The target is a beta/gamma crystallin from Actinomycetes, possibly one domain of a larger protein: MRRTATALGCLALATALPVASAAPAQAAQGTLTVGFQRFENPSGCYTASLWPMSVQNDADTRAVVYSGPDCTGEQVGVVEPGESGVFEFGTSVRID

The starting design is an 89-residue helical minibinder: SEIIRFLEYYIRNYGASDEVLEAYRFFKAYYAIDEELQEEYRRLRRNGGGNGEEADEIYRIIKAFNERFRPEFIRLVRLVRRLRRRLRQ

Predicted structure:
């Protein structure tokens, strides 16, 4: 009888924990434009395809510009909602 | 260009090492070519209609030009960042 009780307890605990289901990625609402590329409802990191990097933030959250690719390195700028800028020292931009 | 203005100031006030001259010549040439190409792309997009294929071709040229010089751009931007940090102390 110990085997059966242990198995039931393990199953109950496994179902009580939050199951890591794939939550939808959170995204800003609006448009982020990097160089000539437009990203609707952007989420995550966008590395420049043209230099110097231009960023136009028509989304509802701030965008943070980084010195390295894939949002590595130092923060070198911020583009608030409704603003734009050219970042001669920027390589990537993150927006969540 | 903030970089070009800084390098002109630096050369005027501190002289020009080979590295500083390399950076200055690079950014002058790079921005002149890149600005001309981007203005041509914008001109073709403003004219719309039958210019879409021509605009796409210019855009491909812009991307190829940018990619070809990316290593030099990165290296020389890092040099400029170092020089600016030194002068801010």
């Amino acid at each position: 009888m110990r085997r059966t009780a242990t198995a039931l307890g393990c199953l109950a605990l496994a179902t009580a924990l939050p199951v890591a289901s794939a939550a939808p990625a959170q995204a800003a609402q609006g448009t982020l434009t990097v160089g000539f590329q437009r990203f609707e409802n952007p989420s995550g990191c966008y590395t420049a395809s043209l230099w110097p990097m231009s960023v136009q933030n028509d989304a509802d959250t701030r965008a943070v510009v980084y010195s390295g690719p894939d949002c590595t390195g130092e923060q070198v700028g911020v583009v608030e909602p409704g603003e734009s800028g050219v970042f001669e020292f920027g390589t990537s931009v993150r927006i969540d | 260009s903030e970089i070009i203005r800084f390098l002109e100031y630096y050369i005027r006030n501190y002289g020009a090492s080979d590295e500083v001259l390399e950076a200055y010549r690079f950014f002058k040439a790079y921005y002149a070519i890149d600005e001309e190409l981007q203005e041509e792309y914008r001109r073709l997009r403003r004219n719309g209609g039958g210019n879409g294929e021509e605009a796409d071709e210019i855009y491909r040229i812009i991307k190829a030009f940018n990619e070809r010089f990316r290593p030099e751009f990165i290296r020389l931007v890092r040099l400029v960042r170092r020089l600016r940090r030194r002068l801010r102390q």

The site is mostly loops, presenting the target's hydrophobic F36, L50, W51, P52 and F89 and its acidic E88. The binder's first three residues hydrogen-bond to E88. Its helix 2 runs past F36, W51, P52 and E88, while helix 3 stretches from F36 across L50 and W51 to F89.

All structures and outcomes here are computed by structure prediction, not measured in an assay. Substitutions are always in the binder, and each variant is compared with the reference, the best design up to that point.

## Variant 1: I3→R

Predicted affinity following I3→R turns out lower. In helix 1, I3 packs against the target's E88 and F89 and hydrogen-bonds to E88 through its backbone. Arginine trades these for a salt bridge to E88, the pose shifts, and binder S1 and E2 lose their bonds to that glutamate. The ion pair and some new packing by helix 3 apparently cannot compensate.

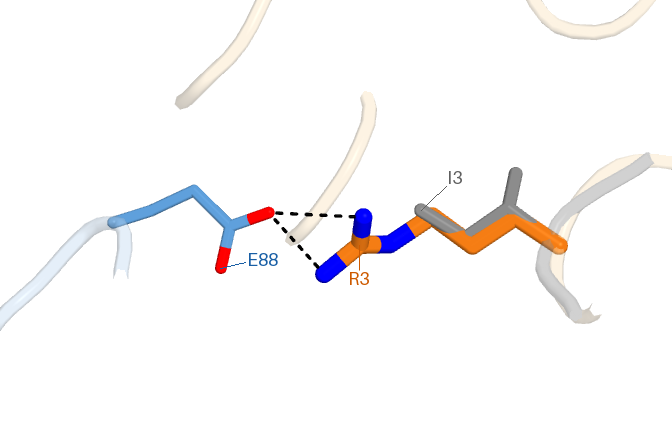
I3→R near target E88, with the old binder laid onto the new pose; in close-ups the old side chain is gray, the new one orange and target residues blue. Only one of the repeated predictions is pictured each time, with dashes for its possible hydrogen bonds; the text follows the consensus of the predictions, so the two can differ.

## Variant 2: E2→L

Introduce E2→L and what you get is a predicted improvement in binding. E2 holds a negative charge close to the target's E88. Leucine keeps the backbone hydrogen bond to E88 without that charge, so relief of repulsion is the likely benefit. This becomes the reference.

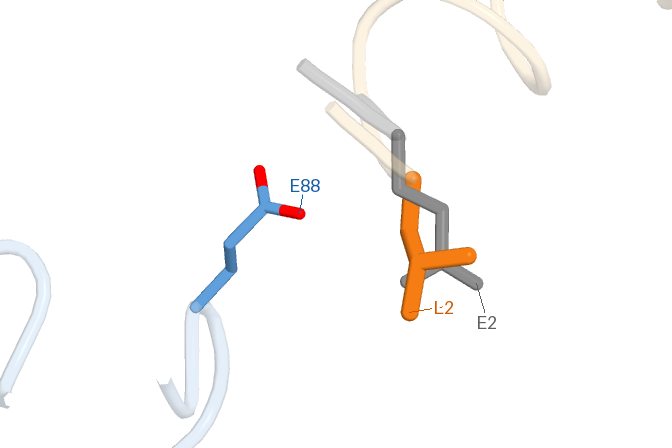
E2→L beside target E88.

## Variant 3: E57→R

The modelled complex with the E57→R variant holds about as tightly as the reference. Neither side chain at this helix 3 position makes a lasting contact with the target, which probably explains why reversing the charge matters so little. E57 stays.

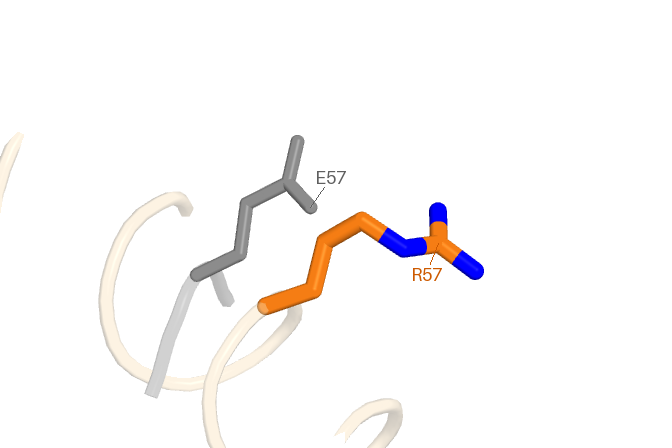
E57→R, with no target residue close enough to draw.

## Variant 4: S1→Y + I3→H

Computed affinity after S1→Y + I3→H is far lower. In the reference, S1 and I3 both hydrogen-bond to the target's E88, and I3 also packs on E88 and F89. The variant cannot be placed reliably, so its contacts are unknown. Either ring might disrupt the fit around E88.

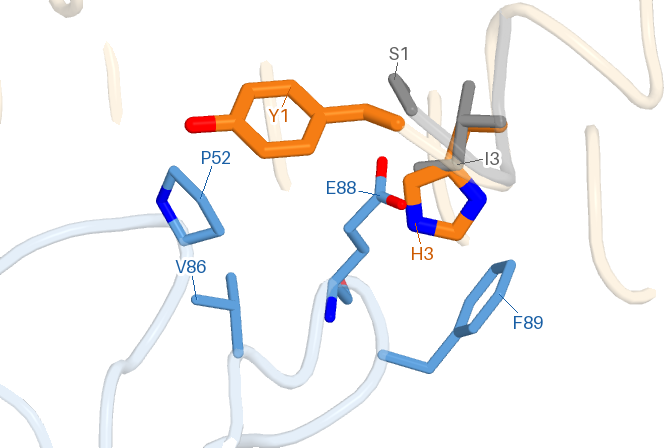
S1→Y + I3→H laid onto the earlier pose, with target P52, V86, E88 and F89.

## Variant 5: Y31→K + R81→E

Make Y31→K + R81→E and predicted binding declines sharply. Y31, in helix 2, packs on the target's P52 and E88 and hydrogen-bonds to E88. R81, in helix 3, lies against target F89 and forms a salt bridge with target E74. No dependable pose emerges. Losing the ring and setting an acid opposite E74 are both plausible causes.

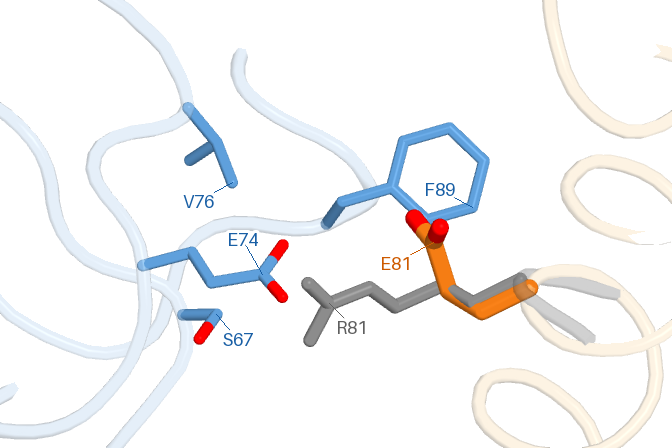
R81→E laid onto the earlier pose, with target S67, E74, V76 and F89.

## Variant 6: Y31→F + F73→Y

The Y31→F + F73→Y variant is predicted to bind more tightly than the reference. F31 gives up the hydrogen bond to the target's E88 but still packs on P52 and E88. In helix 3, Y73 keeps target W51, loses touch with P52 and gains a hydrogen bond to the E88 backbone. Binder L2 also reaches target F89. The hydroxyl may be better placed at 73, though neither change is tested alone. Both are carried forward.

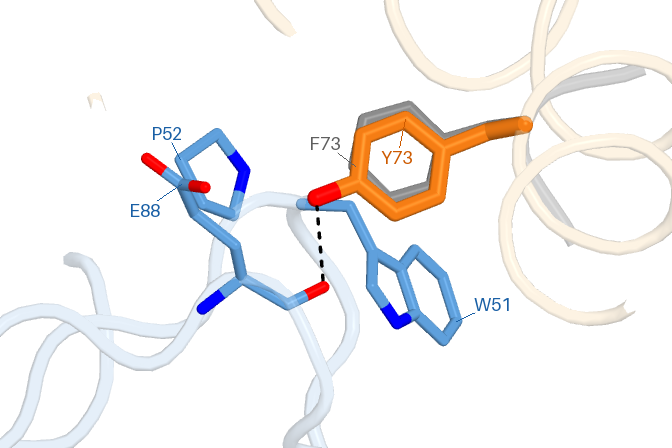
F73→Y among target W51, P52 and E88.

## Variant 7: F31→H + R70→Y

Modelled affinity following F31→H + R70→Y comes out lower. The smaller, more polar H31 still touches the target's P52 but no longer E88. Y70, in helix 3, packs on target W51 as arginine does. Reduced packing at 31 could explain the decline, but losing the arginine may contribute.

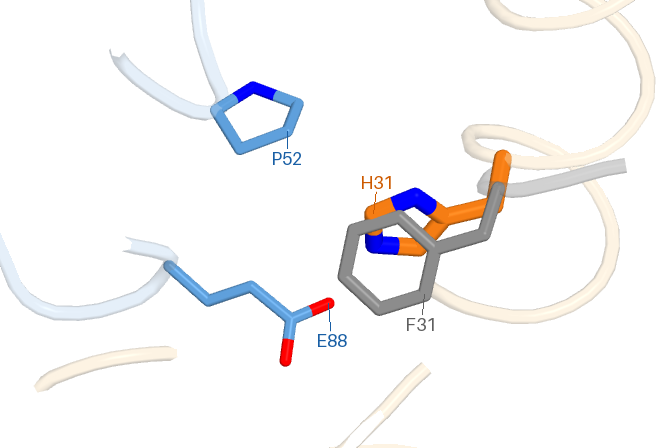
F31→H beside target P52 and E88.

## Variant 8: N66→V + R84→G

Introduce N66→V + R84→G and the prediction is a steep decline in binding. Both sit in helix 3. V66 packs on the target's L50 and W51 but cannot make asparagine's hydrogen bond to the W51 backbone. Glycine removes R84's packing on target F89 and may loosen the helix, and binder L2 also leaves F89. Either substitution could be responsible.

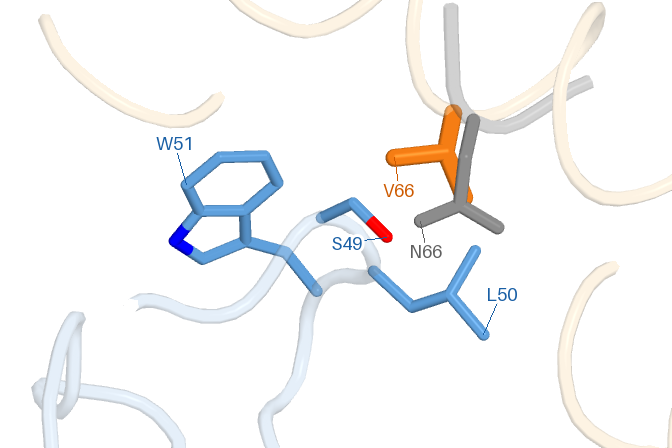
N66→V beside target S49, L50 and W51.

## Variant 9: L2→V + I74→H

The complex with the L2→V + I74→H variant is computed to be tighter. V2 keeps the backbone bond to the target's E88, though leucine's contact with F89 goes. In helix 3, binder I74 has no lasting contact, whereas H74 packs on target W51. That added ring contact is a plausible, unproven source of the gain. Both join the reference.

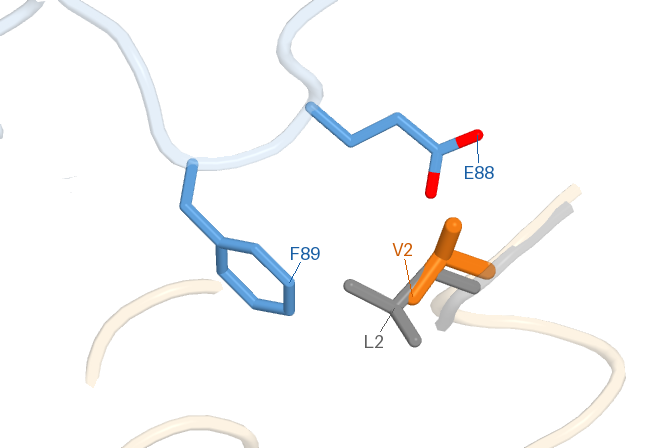
L2→V near target E88 and F89.

## Variant 10: D34→N + I62→L

Predicted affinity following D34→N + I62→L is higher. In helix 2, D34 only grazes the target's W51 and P52, while N34, whose amide can donate a hydrogen bond, bonds to the W51 backbone. In helix 3, I62 now touches only target L50, but L62 reaches F36 too, and binder K63 settles against L50. Both changes may help, and both are kept.

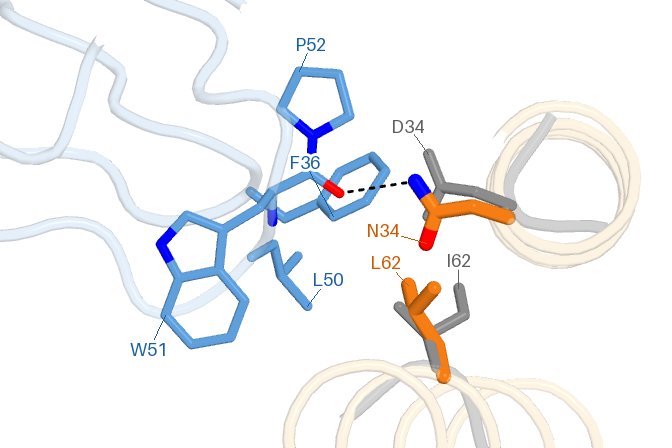
D34→N + I62→L with target F36, L50, W51 and P52.

## Variant 11: R45→K + V77→F

With R45→K + V77→F comes a large drop in predicted binding. Helix 2's R45 only brushes the target's F36, and lysine makes no regular contact. In helix 3, F77 packs on target F89 as valine does, but binder R81 loses a hydrogen bond to target S67. The larger ring may crowd this corner, although its effect is not isolated.

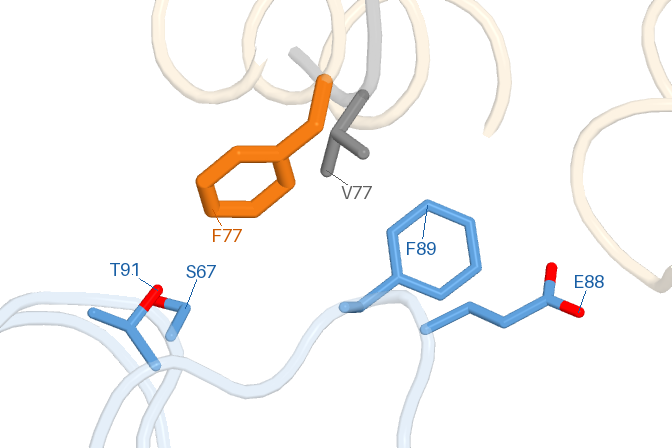
V77→F among target S67, E88, F89 and T91.

## Variant 12: R42→Y + L62→A

The R42→Y + L62→A variant is expected to bind far less tightly. Y42, in helix 2, preserves arginine's packing on the target's F36. A62, however, loses F36 and hardly reaches L50. Binder K63 also leaves L50, though Y59 gains it. Alanine seems too short to fill this hydrophobic space, but the tyrosine may share the blame.

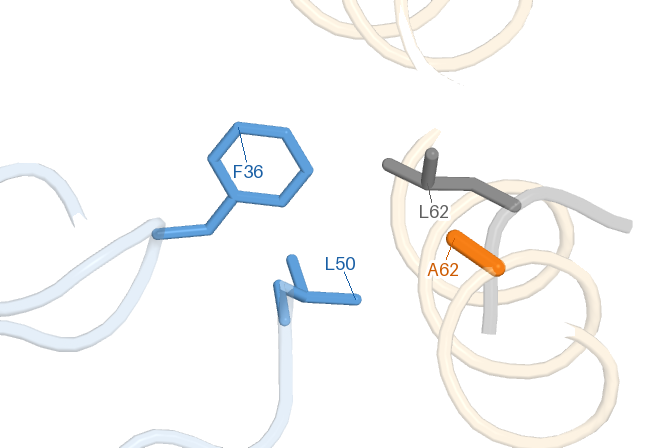
L62→A beside target F36 and L50.

## Variant 13: Q38→L + K63→V

Computed affinity following Q38→L + K63→V is essentially unchanged. L38, in helix 2, packs on the target's F36 as glutamine does, while V63 only skims L50. Binder R42 and L62 lose F36 as well. These contacts may be dispensable, or leucine may offset their loss. Neither substitution is kept.

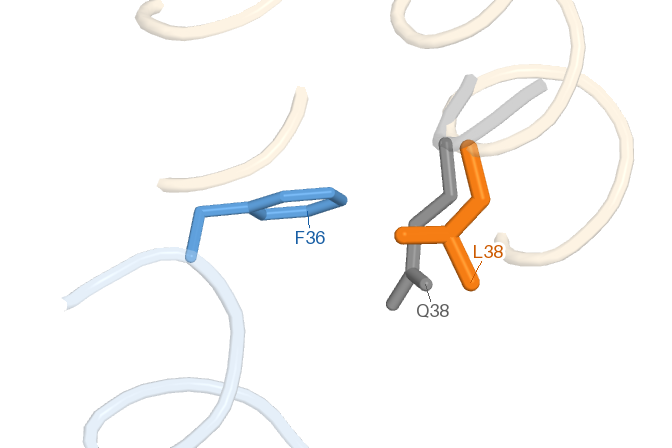
Q38→L against target F36.

## Variant 14: I3→D + F31→L

Introduce I3→D + F31→L and modelled binding falls sharply. Both original residues pack on the target's E88, with I3 also covering F89 and F31 covering P52. The variant has no trustworthy pose to inspect. Aspartate would bring a like charge toward E88 and leucine removes a ring, so either could be costly.

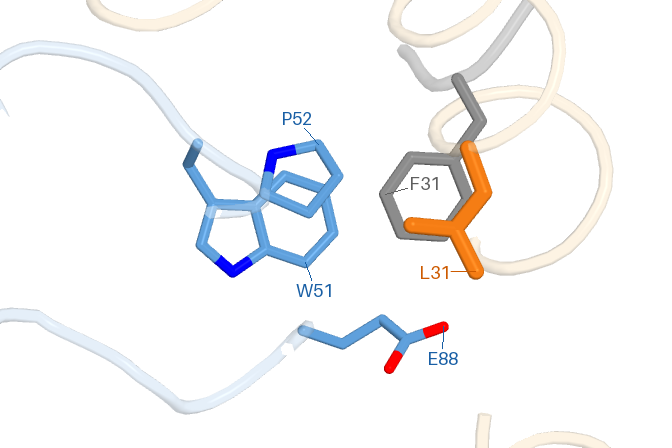
F31→L with target W51, P52 and E88.

## Variant 15: N34→E + Y59→F

The predicted complex with the N34→E + Y59→F variant is weaker than the reference. E34 loses the hydrogen bond to the target's W51 backbone and, like the earlier aspartate, scarcely touches W51 and P52. F59, in helix 3, still packs on target F36. Binder Y30 gains packing on W51 and K63 loses L50. The missing bond at 34 is the likelier cause.

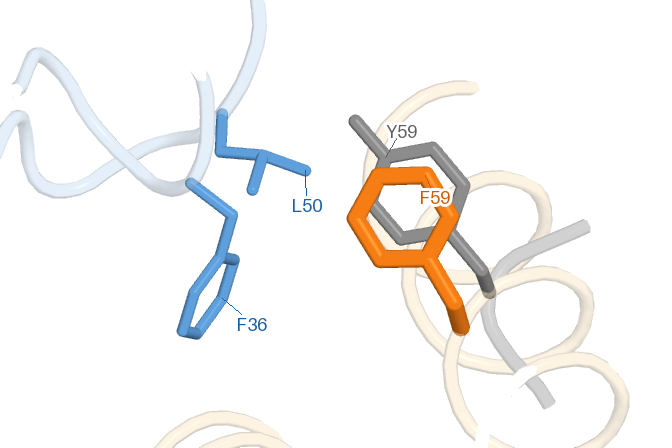
Y59→F near target F36 and L50.

## Variant 16: Y41→W

Affinity following Y41→W is predicted to be lower. Both rings pack on the target's F36 from helix 2, but with tryptophan, binder R42 loses F36 and K63 loses target L50. The bulkier ring seems to unsettle its surroundings without gaining a new partner.

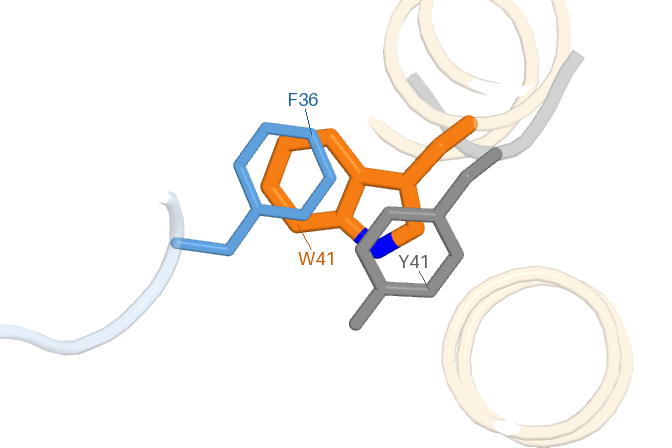
Y41→W against target F36.

## Variant 17: N51→A

Make N51→A and there is no real shift in computed binding. The binder's residue 51 lies in a loop and has no sustained target contact as either asparagine or alanine, so a neutral result makes sense. N51 stays.

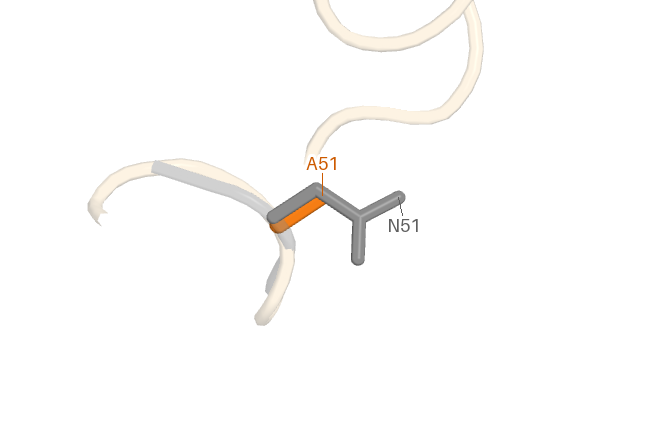
N51→A, with no target residue near enough to draw.

## Variant 18: I3→M + Y73→R

The I3→M + Y73→R variant is modelled as binding less tightly. M3 keeps isoleucine's contacts and adds the target's W51. R73 still packs on W51 but loses the bond to the target's E88 backbone. Binder F27, Y30 and F31 gain packing on W51, while Y30 loses its bond to that residue's backbone. The extra packing apparently fails to offset the losses, which cannot be assigned to one substitution.

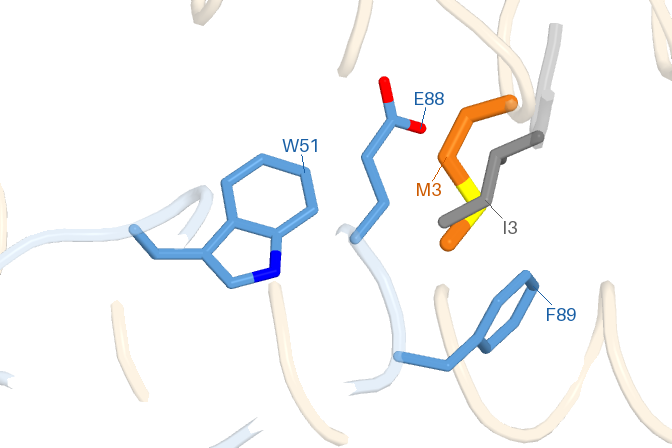
I3→M among target W51, E88 and F89.

## Variant 19: N66→D

Predicted affinity following N66→D turns out higher. Aspartate keeps the packing on the target's L50 and the hydrogen bond to the W51 backbone, but no longer packs on W51. Binder Y30 now does, R70 gains a bond to the target's S49 backbone, and L62 loses F36. A carboxylate may accept the backbone hydrogen bond more strongly and help orient R70, a helical turn away. D66 is kept.

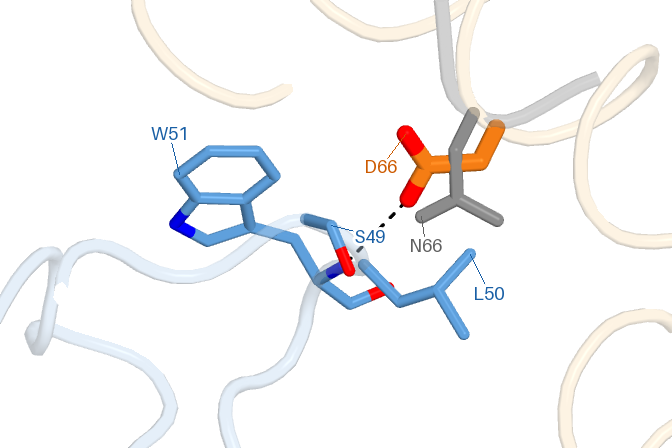
N66→D beside target S49, L50 and W51.

## What the target wants

Variant 19 is the best design overall, with a confidently modelled interface and predicted binding far stronger than at the start. It carries E2→V + Y31→F + D34→N + I62→L + N66→D + F73→Y + I74→H.

Its sequence is: SVIIRFLEYYIRNYGASDEVLEAYRFFKAYFAINEELQEEYRRLRRNGGGNGEEADEIYRILKAFDERFRPEYHRLVRLVRRLRRRLRQ

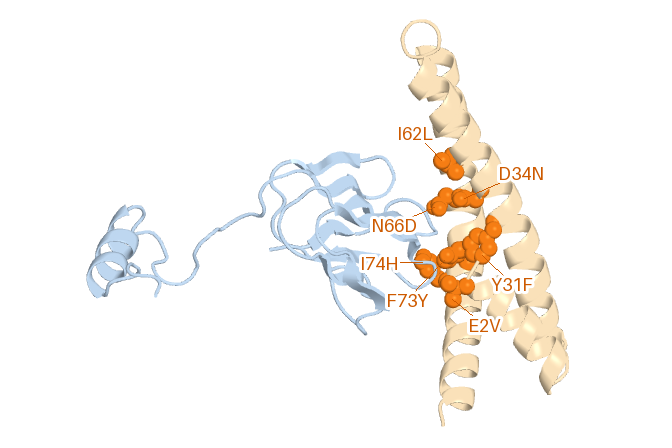
The final complex, with the target pale blue, the binder pale orange and side chains that differ from the start as orange spheres.

Around the target's W51, the predictions favor both packing and polar groups that reach the backbone. Binder Y30, N34 and D66 hydrogen-bond to that backbone, R70 bonds to neighbouring S49, and Y30, R70, Y73 and H74 pack on the tryptophan. An acid suits position 66, whereas a neutral amide appears preferable at 34.

Near the target's E88 and F89, they favor a binder with serine at 1, an uncharged aliphatic residue at 2, isoleucine at 3, phenylalanine at 31 and tyrosine at 73. Compact V77 joins V80, R81 and R84 against F89, with R81 also pairing with target E74. At the target's F36 and L50, the preferred binder has tyrosine at 41 and leucine at 62, supported by Q38, Y59 and K63.

The clearest things to avoid are an acid at 2, arginine at 3 even with its salt bridge, and tryptophan at 41. Paired substitutions also argue, less firmly, against acids at 3 or 81, a bulky ring at 77, valine at 66, and stripping the side chains at 62 or 84.